# Designing a minibinder against a phage protein

The target is a phage protein.

Target sequence: MEPKKPSPVDGVIMTSLDVLRKAKPEAQDEYALSMFATAIRQKLQRSRDKGRGGWIDCDENVLLDGFAEHALKGNENNLLDLATFLMFMWVRGIDDAKIPPALEKARQHKVTEAWDQINEGRTSYAGKAGGKRQFVEVPRRKGRPERLA

Starting binder: MSYEELVEYYKKQIEKFEKIVEKTGDEDLEFYLELLKNAFRALEELGEPDDRILAELQAAEYEFIKSALR

All structures and binding outcomes here are computed predictions, untested by experiment.

1. Q: Binder A55 touches target T38, while binder E56 touches target V12 and M35 and hydrogen-bonds to S16 and Y31. Is predicted binding worse or better with A to I at position 55 and E to M at position 56? A: Better, and this mutant becomes the working design. I55 spans target M35, T38 and A39, while M56 keeps V12 and M35 but loses the hydrogen bonds. Nonpolar side chains probably suit this largely greasy patch, though either substitution could be responsible.

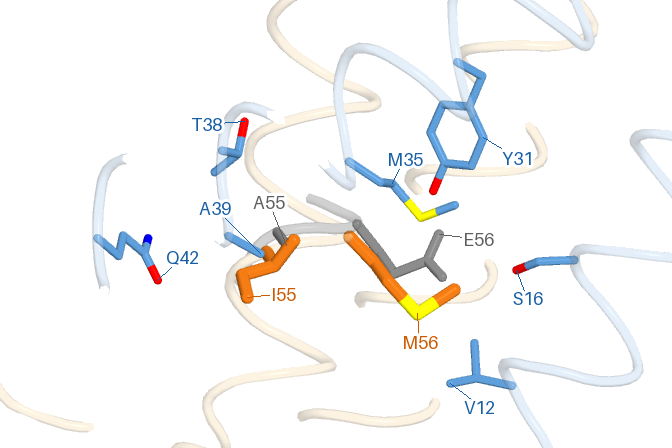
Substitutions at binder positions 55 and 56, old side chains gray and new orange, with target residues including V12, M35 and T38 in blue. These views use one predicted model apiece and draw its polar contacts as dashes; only those that persist from model to model count as bonds in the text.

2. Q: Binder D51 grazes target R46, and binder I55 rests on target M35, T38 and A39. Does the design gain or lose predicted affinity with D to W at position 51 and I to L at position 55? A: It loses a great deal. The mutant cannot be placed reliably, so contacts offer no explanation. Losing a negative charge near R46 or reshaping position 55 might contribute.

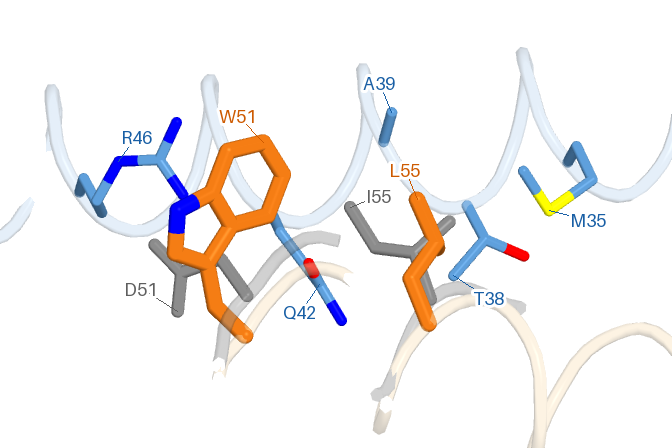
Substitutions at binder positions 51 and 55, with target M35, T38 and R46.

3. Q: In the binder's second helix, L35 lies against target S16, V19 and Y31, and A42 against target V12. Is the target expected to be bound less tightly after L to M at position 35 and A to L at position 42? A: Yes, far less tightly. No dependable bound structure emerges. Either substitution might spoil a close fit.

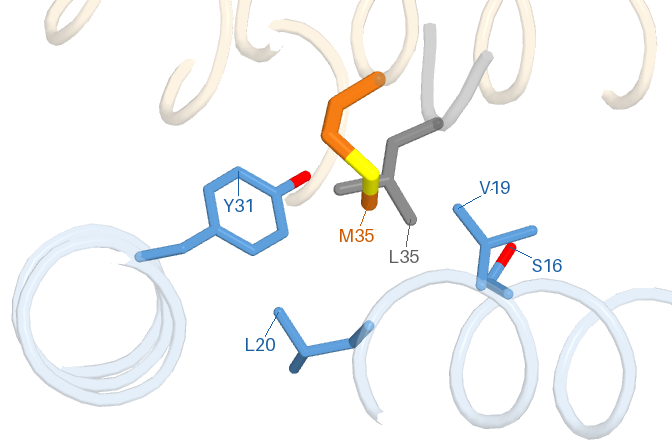
L to M at binder position 35, with target S16, V19 and Y31.

4. Q: Binder A42 touches target V12, while binder P49 sits in a loop without lasting target contact. Is modeled binding worse or better with A to G at position 42 and P to K at position 49? A: Neither; it is about the same, so the working design stays. G42 only skims V12, and K49 finds no partner. Binder N38 gains hydrogen bonds to target T15 and the V12 backbone, perhaps offsetting contacts lost elsewhere.

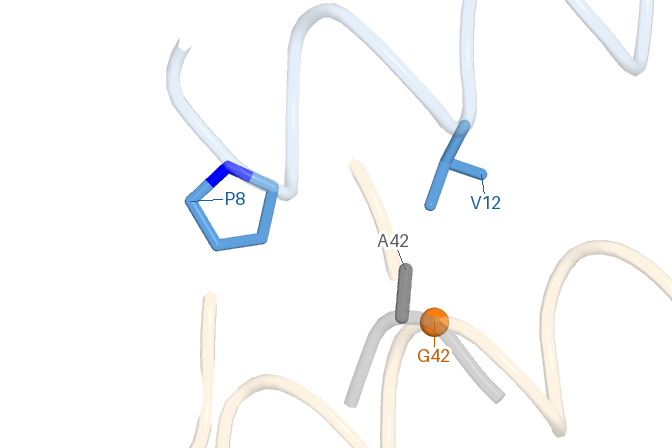
A to G at binder position 42, with target P8 and V12.

5. Q: Binder L35 meets target S16, V19 and Y31, and binder A59 meets target Y31, S34 and M35. Is predicted affinity gained or lost with L to F at position 35 and A to S at position 59? A: Lost, by a wide margin. The complex is too uncertain to read, but a ring could crowd the site, or serine's hydroxyl could be costly to bury.

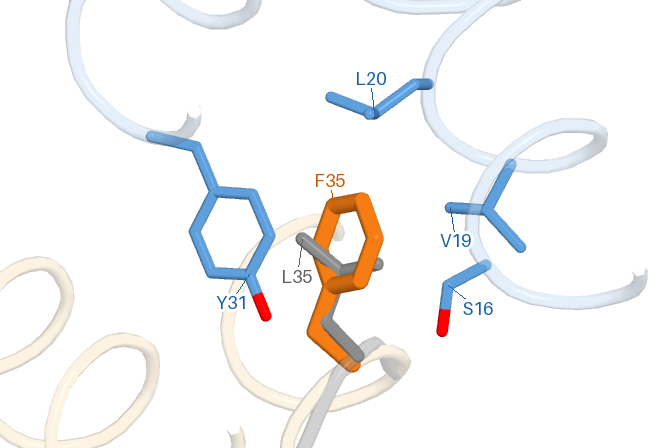
L to F at binder position 35, with target S16, V19 and Y31.

6. Q: Binder Y32 brushes target A27, E30 and Y31, one turn from where binder L35 meets target S16, V19 and Y31. Does predicted binding loosen after Y to L at position 32 and L to V at position 35? A: Yes, it loosens. L32 brushes only Y31, and V35 loses S16. The smaller side chains probably fill this region less well.

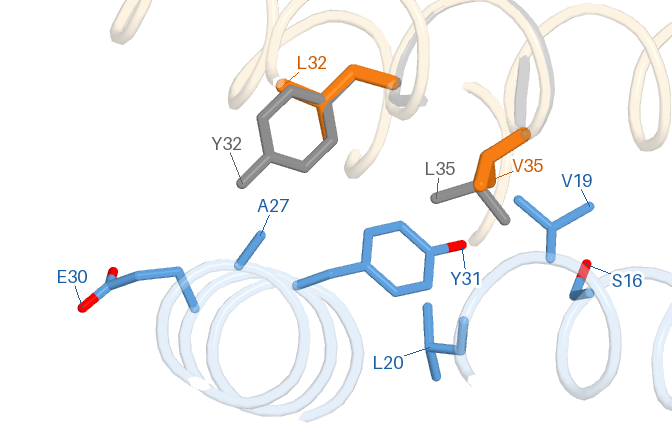
Substitutions at binder positions 32 and 35, with target S16, V19, A27 and Y31.

7. Q: Binder L46 touches target P8, and binder L35 sits against target S16, V19 and Y31. Is computed binding worse or better with L to M at position 35 and L to Y at position 46? A: Far worse, with no trustworthy placement to explain why. M35 is shared with mutant 3, suggesting that flexible methionine is a poor stand-in for branched leucine here.

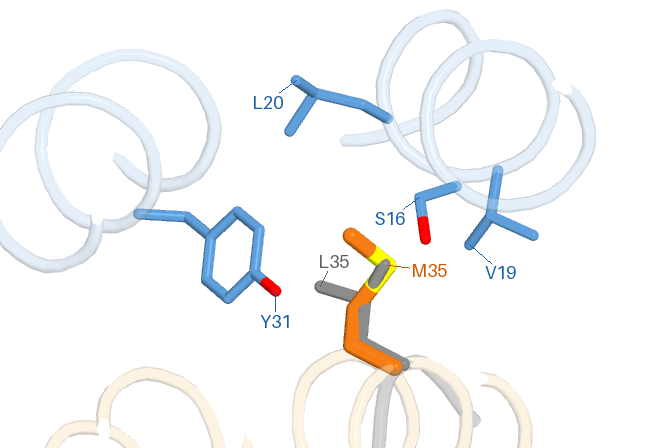
L to M at binder position 35, with target S16, V19, L20 and Y31.

8. Q: Binder N38 lightly contacts target V12, T15, S16 and V19, and binder A60 grazes target Y31. Does predicted affinity rise or fall with N to S at position 38 and A to M at position 60? A: Neither; it is roughly conserved, and neither substitution is kept. S38 skims V12 and T15. M60 settles against Y31 as binder A59 loses it, possibly an even trade.

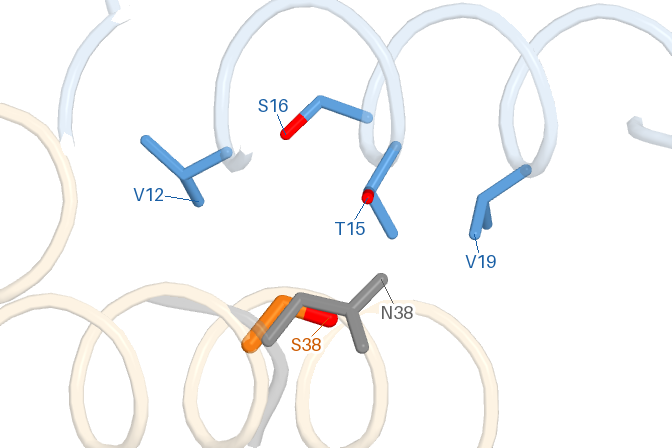
N to S at binder position 38, with target V12 and T15.

9. Q: Binder A42 touches target V12, and binder R52 lies along target V9 and I13. Is weaker binding predicted after A to G at position 42 and R to K at position 52? A: No, it is about equally tight, and the working design stands. G42 has little contact with V12, and K52 keeps only V9. Binder M56 picks up I13, which may compensate.

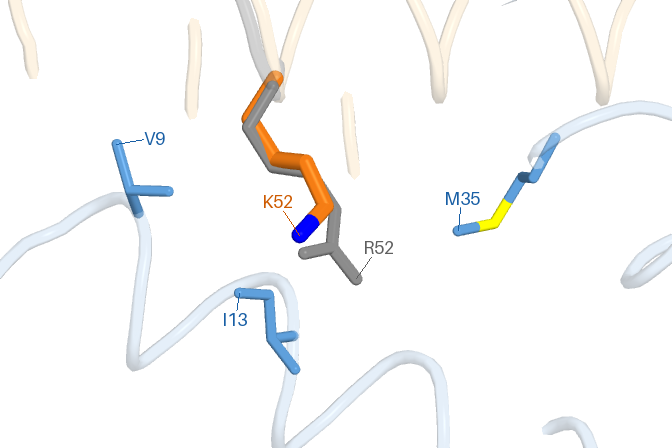
R to K at binder position 52, with target V9, I13 and M35.

10. Q: Binder loop residue D50 rests on target V9, while binder L69 has no consistent target partner. Is modeled binding worse or better with D to N at position 50 and L to N at position 69? A: Neither; it is essentially unchanged, and the mutant is set aside. N50 just grazes V9 and N69 stays uninvolved, suggesting that neither position contributes much.

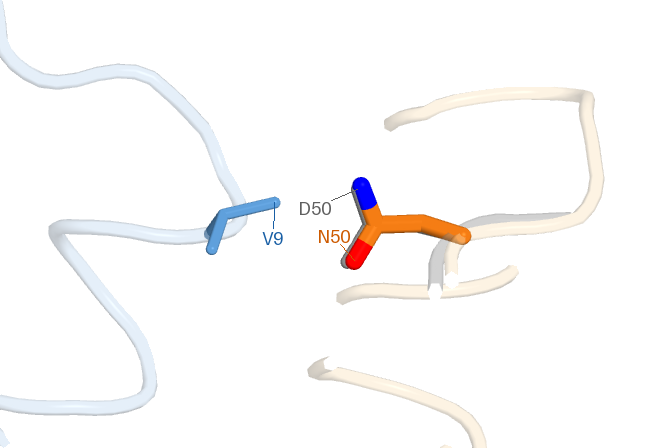
D to N at binder position 50, with target V9.

11. Q: Binder F31 leans on target K22 and A23, and binder D50 on target V9. Does the design gain or lose predicted affinity with F to V at position 31 and D to N at position 50? A: It gains, and both substitutions enter the working design. V31 keeps only A23, and N50 skims V9. N50 also appeared in the neutral mutant 10, making valine the likelier cause, but the contacts do not explain the gain.

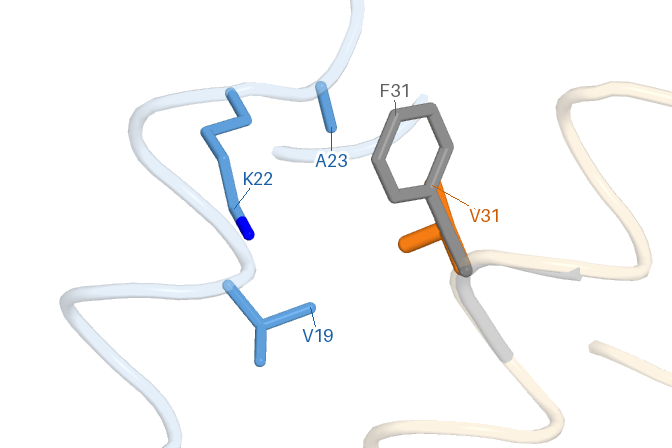
F to V at binder position 31, with target V19, K22 and A23.

12. Q: Binder E45 touches target P8, and binder M56 touches target V12. Is the target expected to be held less tightly after E to N at position 45 and M to R at position 56? A: Yes, far less tightly. N45 keeps P8, and R56 meets target V12 and M35, so contact persists. Burying arginine's charge among nonpolar residues is a plausible cost, though N45 cannot be ruled out.

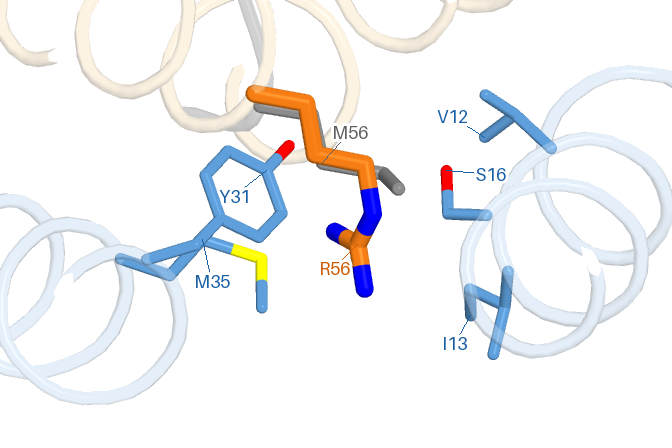
M to R at binder position 56, with target V12, I13 and M35.

13. Q: Binder L35 nestles among target S16, V19, L20 and Y31, and binder A39 brushes target V12. Is predicted binding worse or better with L to M at position 35 and A to M at position 39? A: Far worse. Binder M39 presses on V12, but binder M35 loses S16. This again fits a preference for leucine's shape, although the added bulk at position 39 may also hurt.

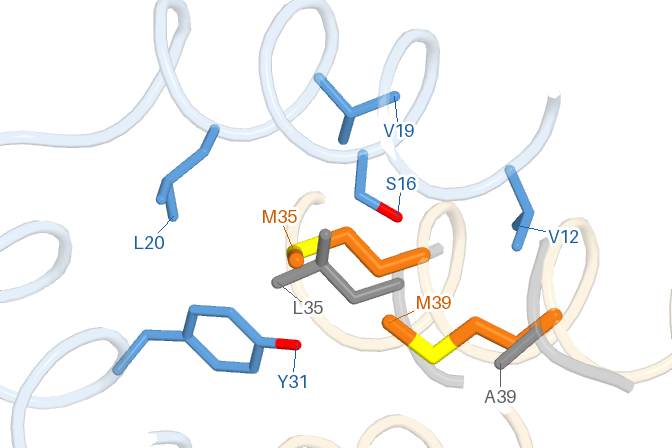
Substitutions at binder positions 35 and 39, with target V12, S16, V19 and Y31.

14. Q: In the binder's third helix, M56 contacts target V12 and A60 grazes target Y31. Is computed affinity gained or lost with M to L at position 56 and A to W at position 60? A: Much is lost. No reliable binding arrangement is found, so the cause is uncertain. Tryptophan may be too large, or leucine may lack methionine's reach.

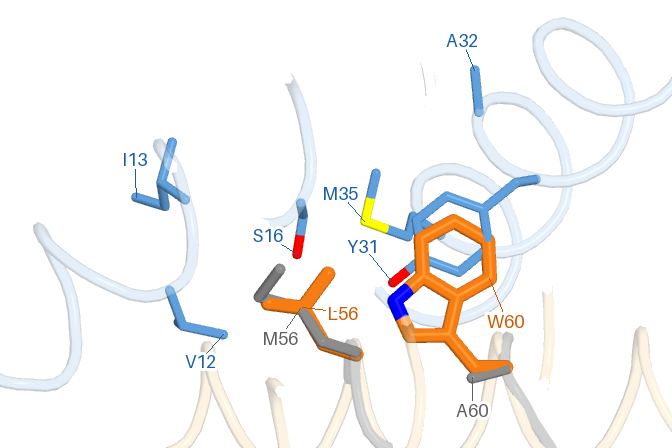
Substitutions at binder positions 56 and 60, overlaid on the working design's pose, with target V12, Y31 and M35.

15. Q: Binder A42 and E45 touch target V12 and P8, respectively. Does predicted binding weaken after A to G at position 42 and E to A at position 45? A: No, it stays about as tight, and the working design is retained. G42 skims V12 and A45 lets go of P8. Binder N38 hydrogen-bonds to the V12 backbone and binder I53 reaches V12, perhaps making up the difference.

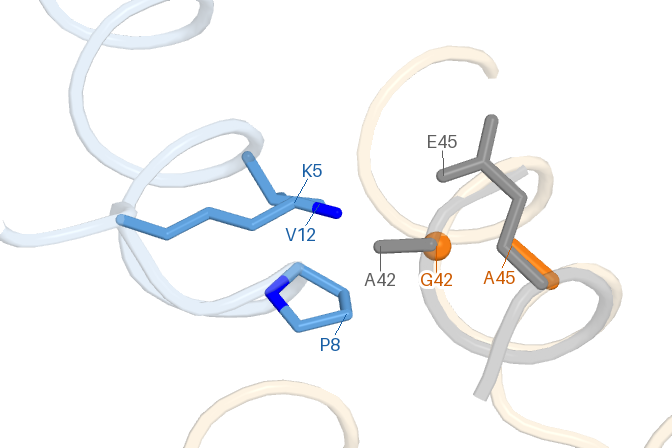
Substitutions at binder positions 42 and 45, with target K5, P8 and V12.

16. Q: Binder D28 forms a salt bridge with target K24, while binder S67 makes no persistent target contact. Is modeled binding worse or better with D to M at position 28 and S to Y at position 67? A: Better, and this becomes the working design. M28 lies across target K24, E26 and A27, Y67 brushes E26, and binder M56 gains a backbone hydrogen bond with target Y31. Broader packing may outweigh the salt bridge, though the two substitutions' effects cannot be separated.

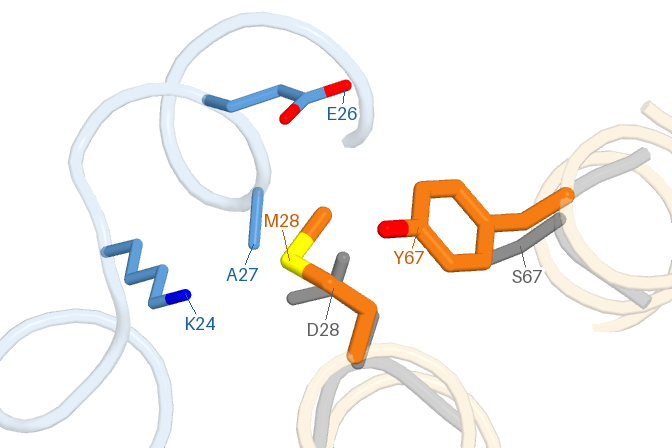
Substitutions at binder positions 28 and 67, with target K24, E26 and A27.

17. Q: Binder M28 covers target K24, E26 and A27, and binder A42 touches target V12. Does the design gain or lose predicted affinity with M to F at position 28 and A to G at position 42? A: It loses affinity. F28 keeps the same partners, and G42 only grazes V12. Earlier mutants carrying G42 were about neutral, so the likelier cause is a rigid ring fitting less well than methionine.

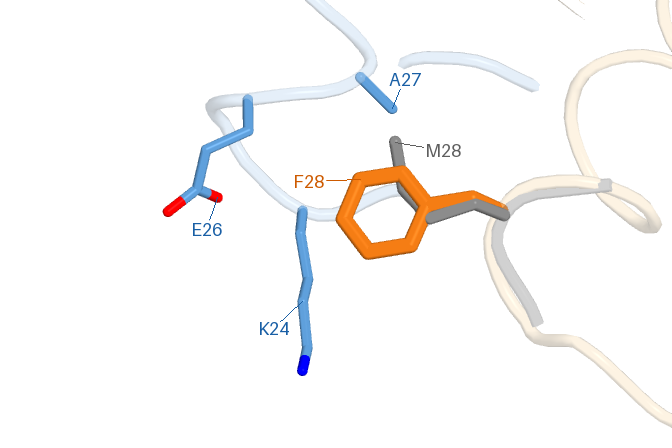
M to F at binder position 28, with target K24, E26 and A27.

The best design is mutant 16, predicted to bind far better than the start, with a confidently modeled interface. It carries the new binder residues M28, V31, N50, I55, M56 and Y67.

Final sequence: MSYEELVEYYKKQIEKFEKIVEKTGDEMLEVYLELLKNAFRALEELGEPNDRILIMLQAAEYEFIKYALR

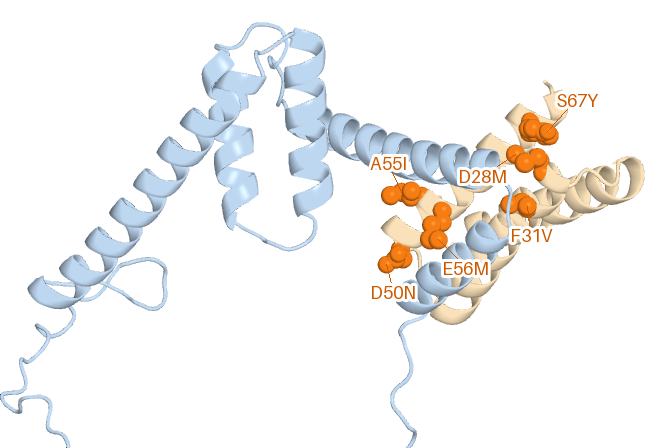
The final complex, with the target pale blue, the binder pale orange and side chains that differ from the start as orange spheres.

The predictions favor a largely nonpolar face on the binder's second and third helices. At its center are leucine at position 35, against target S16, V19, L20 and Y31; isoleucine at 55, against target M35, T38, A39 and Q42; and methionine at 56, against target V12 and M35. Near target A23 to A27, they favor flexible methionine at 28 and compact valine at 31. The best design also keeps a small alanine at 59 and a salt bridge from binder K66 to target E30. Binder positions 38, 45, 49, 50, 52 and 69 appear more forgiving.

The predictions argue most consistently against replacing binder L35. They also disfavor mutants with tryptophan at 51 or 60, leucine at 55, arginine or leucine at 56, or phenylalanine at 28. Because the substitutions come in pairs, each single-position preference remains an inference.